# Editing a nanobody against a UPF0033 domain-containing protein

The target is a UPF0033 domain-containing protein from the Terrabacteria group.

Target sequence: MVVDADGLLCPEPIVRLAAAIRQARVGQLIEISATDPGMLADAPAWAHVTRHEILGQRSEGERHIFWIRKVHD

Starting nanobody, numbered sequentially along its chain: EVQLLESGGGLVQPGGSLRLSCAASGRTISGYSMAWFRQAPGKERELVSEISSFGYTNYADSVKGRFTISRDNSKNTLYLQMNSLKPEDTAVYYCNANDYDGGRSSEYWGQGTLVTVSS

Computed backbone of the complex, before any changes:
């Protein structure tokens, strides 16, 4: 599942991520791209609080990509 | 709308190799997460491998080290290189594309290609 949150500011990237997770299958990979530097802290914190698995992240300039696995409903 | 067409299936002996192709039409695949699923007779469809739009890859444990997923955005095509094939790999293999746009998930499936691994 590819989620584009580039150009969005807090809290919109997390809102979009949460909405995407609700539609994902358990076990599904979610890839979210964001340009808000707040996502560097917010995405890992959200994955921790919701108990989904963060698989990795990569930054390409101002773009931050996060890979998250939906692990429960 | 994305249309997906798999090819490259066939009969192969154990230890053999096959390369599956999934040709996409209607839209470019560059913005999609792509996957291969398989379904053996009497079993549930299972994820074999996936590749994200930014190149993150994942494999089912049963195929790690034997199968390689790749994509060629210039040819609008997804591939699965299958090496060291086993009878347990016998299944119909399906190409999958998924996207999340406008608050909605969208998912597209091919019709499948049969892979038979038998001596």

Every structure here is computed, and the effect of each edit is inferred from those predictions rather than measured.

## CDR3 and the target's N-terminal strand

Problem 1. Rate the binder's CDR3 edit Asn98Tyr: is it predicted to help, hurt or be neutral?

Solution. It is predicted to hurt badly. Asn98 hydrogen-bonds to the backbone of target Met1, and with tyrosine there the binder cannot be placed reliably on the target. The large ring probably does not fit where a short amide reaches the backbone. The starting sequence remains the working design.

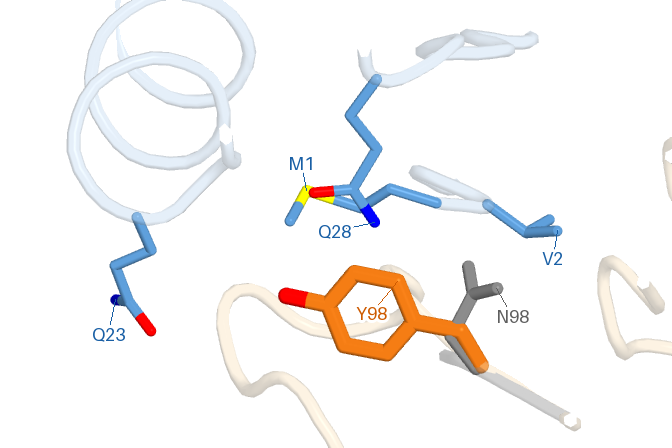
Asn98Tyr laid onto the earlier pose, with the old side chain gray, the new one orange, and target Met1, Val2, Gln23 and Gln28 blue. Throughout, dashed lines are the polar contacts of just the one model drawn; the text follows the consensus of the predictions, so the two can differ.

Problem 2. Is Asp99Thr expected to make this binder stickier to the target?

Solution. Yes, stickier in the prediction. Asp99 only grazes target Val2, whereas Thr99 hydrogen-bonds to its backbone. A hydroxyl can donate a hydrogen bond as well as accept one, which may suit an exposed strand better than a charged carboxylate does. Thr99 joins the working design.

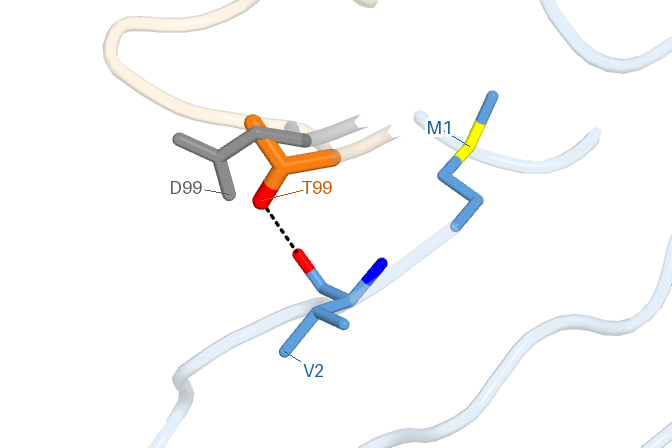
Asp99Thr beside target Met1 and Val2.

## CDR2 and the target's strands

Problem 3. Rank Tyr56Phe against the working design: which is predicted to bind more strongly?

Solution. The working design, by a wide predicted margin. Both rings rest against target Leu29, Leu55 and Trp67, so the contacts do not explain the gap. Phenylalanine lacks only the hydroxyl, which suggests that this group matters even on a largely hydrophobic patch. Tyr56 stays.

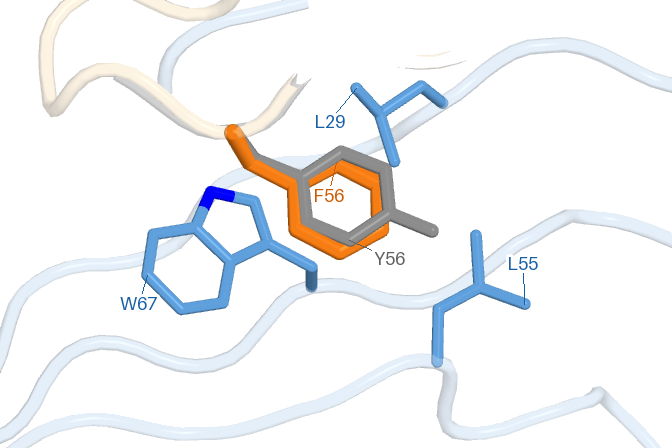
Tyr56Phe with target Leu29, Leu55 and Trp67.

Problem 4. Rate Ser53Val: helpful, harmful or neutral in the prediction?

Solution. About neutral. Valine keeps serine's contact with target Val2 and the backbone hydrogen bond to target Glu31, but has no hydroxyl for the side-chain bond to that glutamate. Elsewhere, binder Ser52 loses its packing against Glu31, and binder Thr99 and Tyr100 lose their bonds to the Val2 backbone. These interactions seem dispensable here, but nothing is gained, so Ser53 stays.

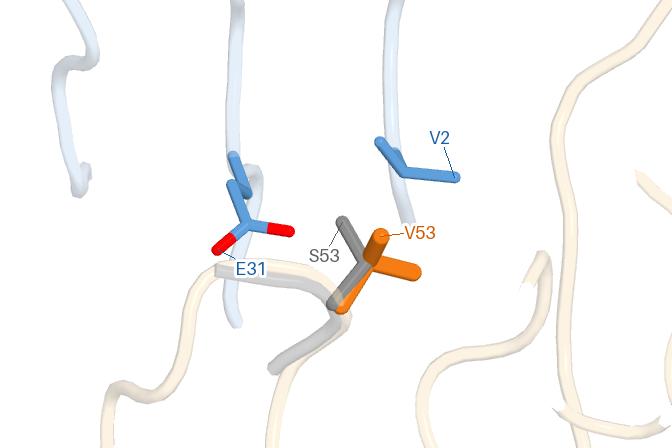
Ser53Val with target Val2 and Glu31.

## CDR3 and the target's helix

Problem 5. Should we expect Gly103Thr to make the binder stickier?

Solution. No, it is predicted to be less sticky. The backbone at this position hydrogen-bonds to target Gln23 either way, and threonine adds no contact. Binder Thr99 loses its bond to target Val2, although the Ser53Val mutant tolerates that loss. Glycine may allow a loop shape that branched threonine resists. Gly103 is kept.

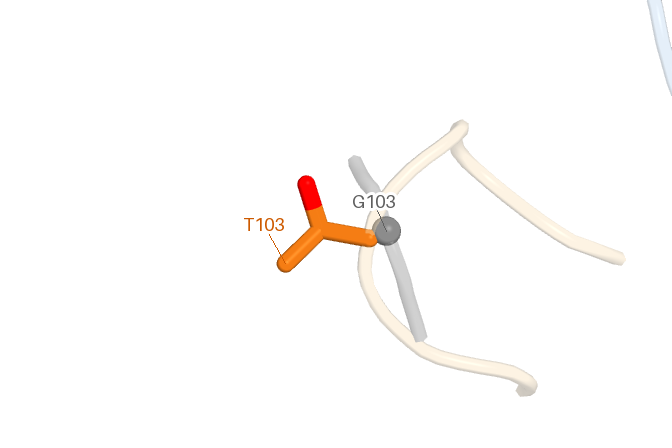
Gly103Thr, with no target residue near enough to be drawn.

Problem 6. Which is modelled as the stronger binder, the Tyr100Asn mutant or the working design?

Solution. The working design is modelled as far stronger. Tyr100 lies against target Met1 and Val3 on the strand and Ala19 and Ala20 on the helix, while its backbone pairs with that of Val2. With asparagine, the prediction finds no convincing way to dock. A small polar amide presumably cannot replace a ring that spans this nonpolar surface. Tyr100 stays.

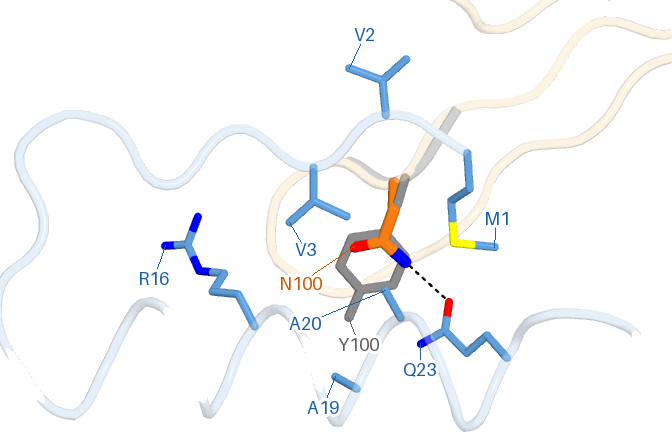
Tyr100Asn with target Met1, Val2, Val3, Arg16, Ala19, Ala20 and Gln23.

## Around target Val2 and Glu31

Problem 7. Is Ser52Thr, in CDR2, predicted to help, hurt or make no difference?

Solution. It is predicted to help. Threonine preserves serine's hydrogen bonds to target Glu31 and Trp67 and its packing against Glu31, and it also reaches target Leu29. The likely benefit is that the added methyl group meets a hydrophobic neighbour while the hydroxyl keeps its partners. Thr52 is carried forward.

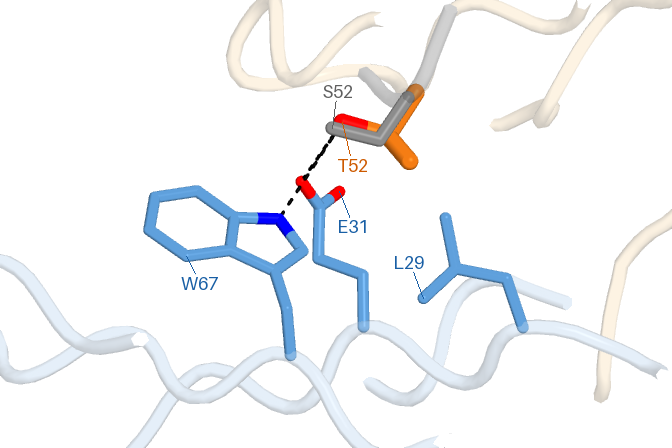
Ser52Thr with target Leu29, Glu31 and Trp67.

Problem 8. Does Ser53Leu make the modelled binder stickier?

Solution. No, it is modelled as far less sticky. The binder docks differently, and Leu53 lies against target Gly56 in place of serine's contacts with target Val2 and Glu31. Since valine is tolerated, neither hydrophobicity nor the missing hydroxyl is a sufficient explanation. Leucine's particular shape may fit the original site poorly. The edit is dropped.

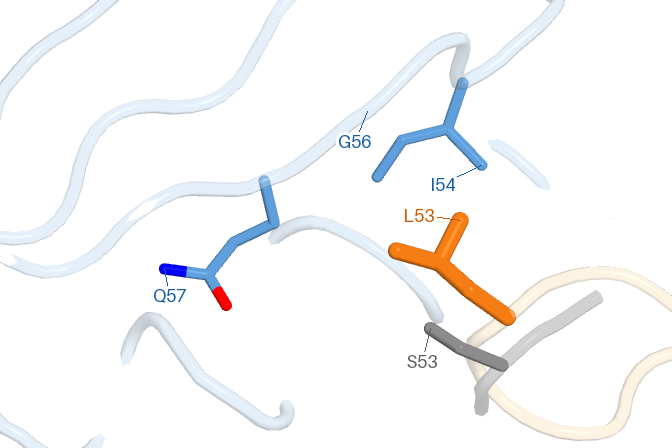
Ser53Leu, with the old binder laid onto the new pose, near target Ile54, Gly56 and Gln57.

Problem 9. Rank Tyr32Met, in CDR1, against the working design: which has the stronger predicted binding?

Solution. The working design is predicted to bind more strongly. Either residue only brushes target Val2, and the changes appear in CDR3. Binder Thr99 and Tyr100 lose their bonds to the Val2 backbone, and Tyr100 trades contact with target Ala19 for a bond to the backbone of target Ala20. Binder Asn98 and Ser105 gain packing against target Met1 and Gln23, respectively. The ring at position 32 may help position CDR3, and Tyr32 stays.

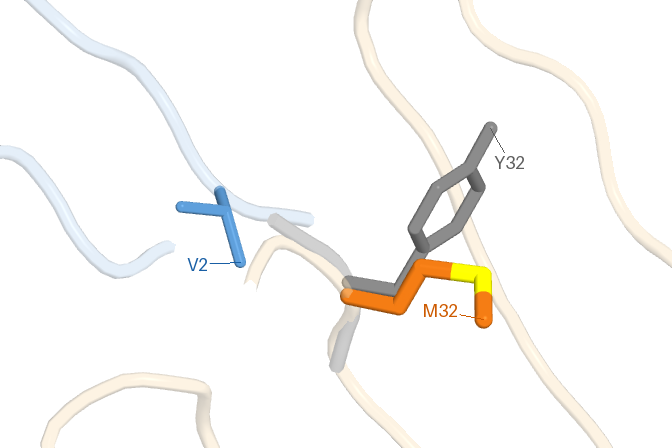
Tyr32Met beside target Val2.

Problem 10. Rate the predicted effect of Ser53His: helps, hurts or neutral?

Solution. It helps in the prediction. Histidine retains the contact with target Val2 and the backbone bond to target Glu31, while giving up serine's side-chain bond to Glu31. No new contact accounts for the gain. The result does suggest that size alone is not leucine's trouble here. His53 enters the working design.

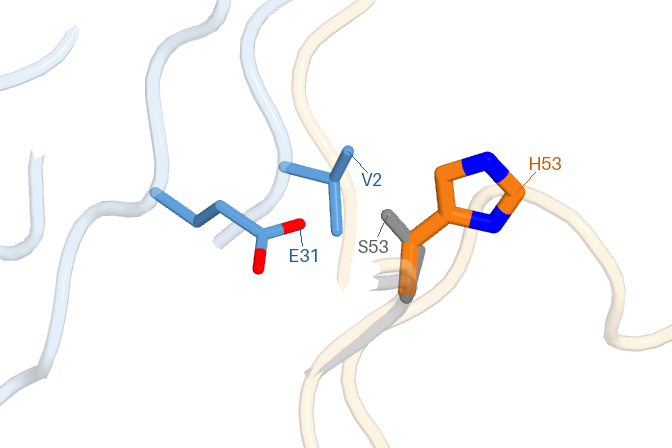
Ser53His with target Val2 and Glu31.

## Target Met1, Gln23 and the neighbouring strands

Problem 11. Is Ser105Ala, in CDR3, predicted to make the binder stickier?

Solution. Yes, it is predicted to be stickier. In the working design, Ser105 hydrogen-bonds to target Gln23 through both backbone and side chain. Alanine keeps the backbone bond and rests its methyl group against Gln23. A surface hydrogen bond competes with water, so compact packing may be worth more here. Ala105 is adopted.

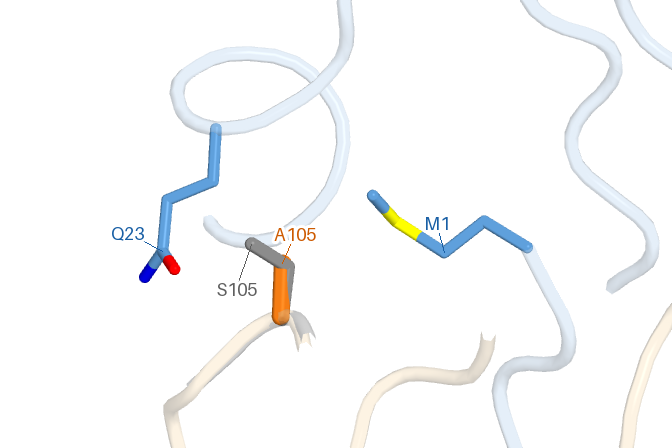
Ser105Ala with target Met1 and Gln23.

Problem 12. Rank Asn98Trp against the working design: which is expected to hold the target more tightly?

Solution. The working design is expected to hold it far more tightly. Asn98 now hydrogen-bonds to target Gln28 as well as to the backbone of target Met1. The tryptophan mutant yields no trustworthy bound arrangement, probably because its bulky indole crowds the site and cannot reproduce the amide's bonds. Asn98 stays.

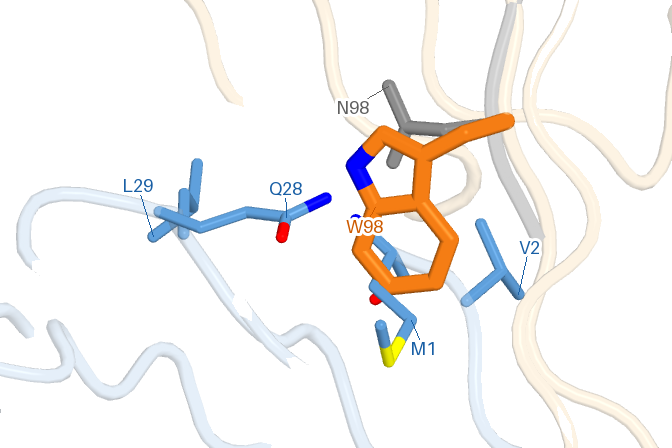
Asn98Trp laid onto the earlier pose, with target Met1, Val2, Gln28 and Leu29.

Problem 13. Rate Asn98Tyr on the present working design: is it predicted to help, hurt or be neutral?

Solution. Again it is predicted to hurt badly. The amide that bonds to target Met1 and Gln28 is gone, and the docking is once more uncertain. Gains elsewhere do not rescue a large aromatic residue here, which points to a local need for a compact polar group. The working design is unchanged.

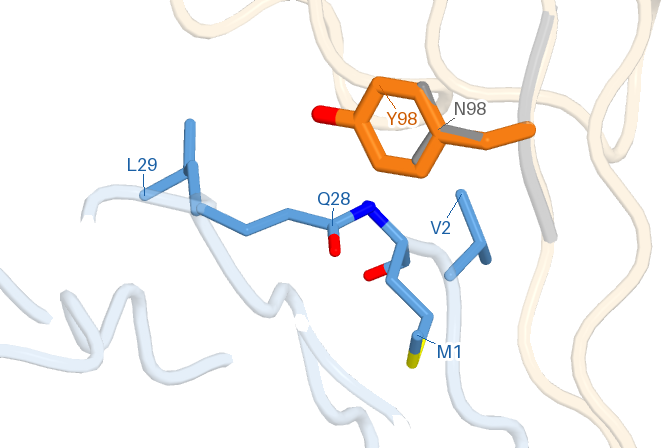
Asn98Tyr laid onto the earlier pose, with target Met1, Val2, Gln28 and Leu29.

Problem 14. Does the CDR2 reversion His53Ser make the binder stickier in the prediction?

Solution. No, it is predicted to be about equally sticky. Serine restores its side-chain bond to target Glu31 and keeps the backbone bond and the contact with target Val2. Histidine's earlier advantage does not reappear now that Ala105 is present, so it may be modest or depend on context. His53 is retained.

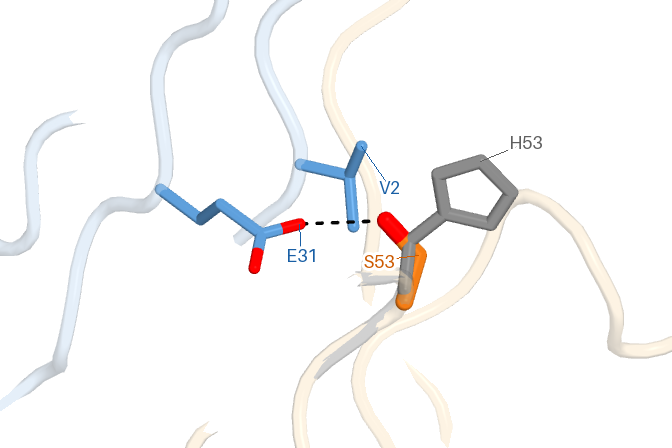
His53Ser with target Val2 and Glu31.

Problem 15. Which has the stronger computed binding, the CDR3 mutant Arg104Gly or the working design?

Solution. The working design is computed to be stronger. Neither residue makes more than glancing contact with target Gln23, but the edit costs neighbouring binder Gly103 its backbone bond to that glutamine. Consecutive glycines may leave the loop too flexible to stay against the helix. Arg104 stays.

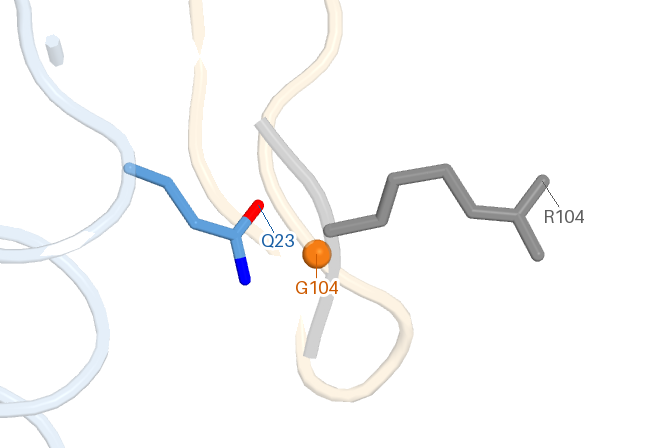
Arg104Gly beside target Gln23.

Problem 16. Rate Ser33Trp, in the binder's CDR1: is its predicted effect helpful, harmful or neutral?

Solution. Very harmful, by prediction. Binder Ser33 hydrogen-bonds to the backbone of target Met1, whereas tryptophan merely leans on that residue. Binder Thr99 and Tyr100 lose their bonds to target Val2, and Tyr100 leaves target Ala19 while gaining a bond to the backbone of target Ala20. The indole seems both to remove a polar anchor and to disturb CDR3. The edit is discarded.

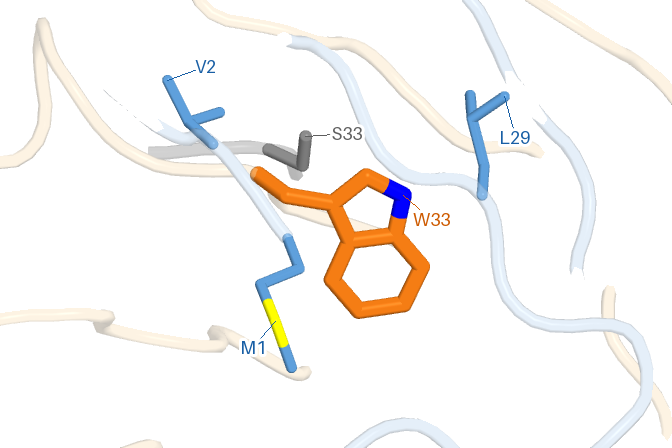
Ser33Trp with target Met1, Val2 and Leu29.

Problem 17. Is Ala105Gln expected to make the binder stickier?

Solution. No, less sticky in the prediction. Glutamine keeps the backbone bond to target Gln23 but gives up alanine's packing there, instead touching target Met1 and hydrogen-bonding to target Gln28. Binder Asn98 loses its own bond to Gln28, so the longer side chain may be taking a partner from a better-placed neighbour. Ala105 stays.

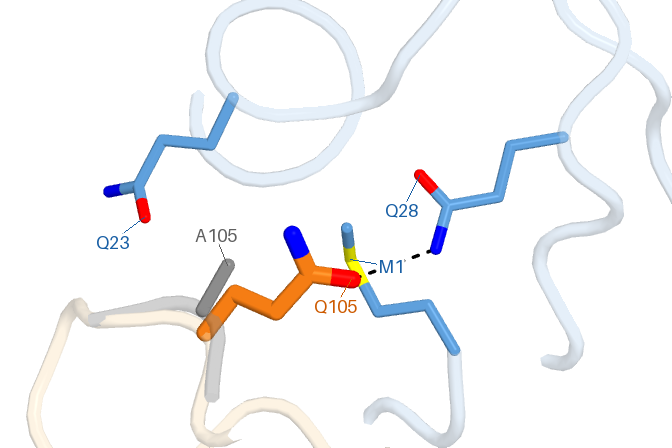
Ala105Gln with target Met1, Gln23 and Gln28.

Problem 18. Rank Tyr56Arg, in CDR2, against the working design: which is predicted to bind more strongly?

Solution. The prediction greatly favors the working design. Arginine still lies against target Leu29, Leu55 and Trp67 and adds a bond to the Leu55 backbone, while binder Ser33 gains packing against target Met1. However, binder Glu50 loses its salt bridge to target Arg69, and binder Phe54 loses contact with target Ser33. A flexible, positively charged chain probably suits this hydrophobic patch poorly and may upset the nearby charge pair. Tyr56 stays.

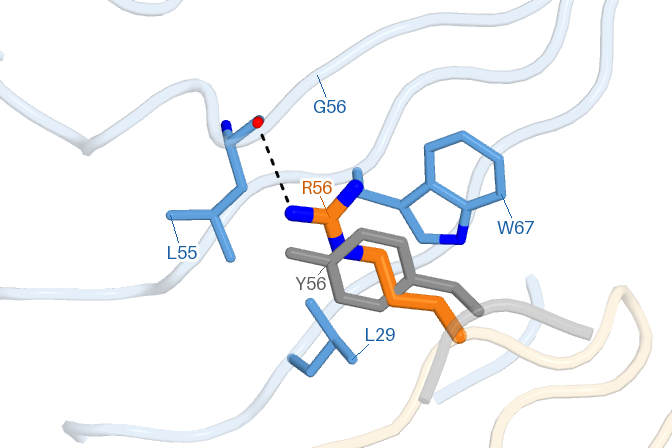
Tyr56Arg with target Leu29, Leu55, Gly56 and Trp67.

Problem 19. Rate Tyr32Phe, in CDR1: is it predicted to help, hurt or be neutral?

Solution. It is predicted to be about neutral. Phenylalanine, like tyrosine, only skims target Val2. Set beside the loss with methionine, this suggests that the ring matters at position 32 and the hydroxyl does not, in contrast to binder position 56. Tyr32 is kept.

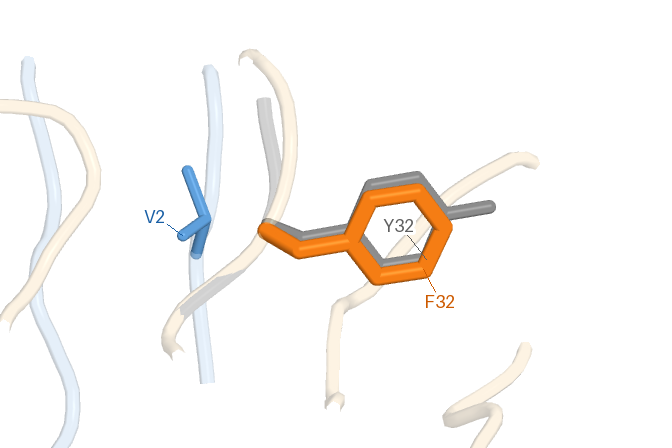
Tyr32Phe beside target Val2.

## The whole interface

The best design carries Ser52Thr, Ser53His, Asp99Thr and Ser105Ala. It is predicted to bind far better than the starting nanobody, and its interface is modelled with confidence.

Final sequence: EVQLLESGGGLVQPGGSLRLSCAASGRTISGYSMAWFRQAPGKERELVSEITHFGYTNYADSVKGRFTISRDNSKNTLYLQMNSLKPEDTAVYYCNANTYDGGRASEYWGQGTLVTVSS

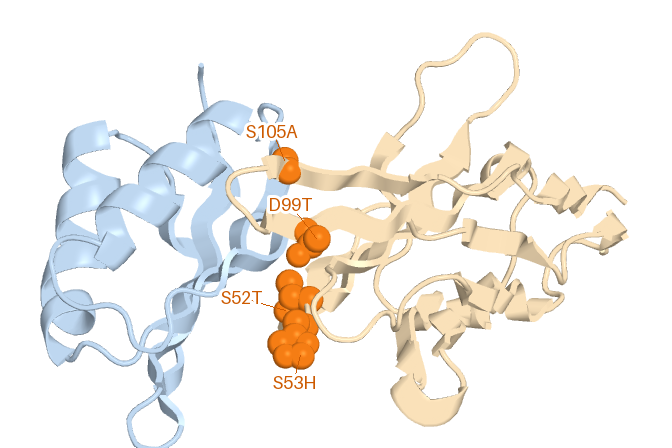
The final complex, with the target pale blue, the binder pale orange, and the side chains that differ from the start as orange spheres.

In CDR2, the predictions favor tyrosine at position 56 over target Leu29, Leu55 and Trp67, where even phenylalanine is a poor substitute. At position 52 they favor threonine, which combines bonds to target Glu31 and Trp67 with packing against Leu29. Position 53 bonds to Glu31 through its backbone and accepts histidine, serine or valine, but not leucine. Binder Glu50 pairs with target Arg69, and binder Phe54 covers target Glu31, Ser33, Arg63 and Ile65, though neither position is tested by an edit.

Along the target's N-terminal strand, the predictions favor small polar binder residues that bond to the backbone: Ser33, Asn98 and Thr99. Next to them, the ring of Tyr100 bridges strand and helix. Binder Gly103 and Ala105 hold target Gln23 through their backbones and fare best small, while binder Glu107, also unedited, pairs with target Arg25.

The predictions argue against bulky aromatics at binder positions 33 and 98, against giving up the ring at 32 or 100, and against glycine at 104. They mostly favor compact edits that keep the existing backbone hydrogen bonds and add a well-placed hydroxyl or methyl group.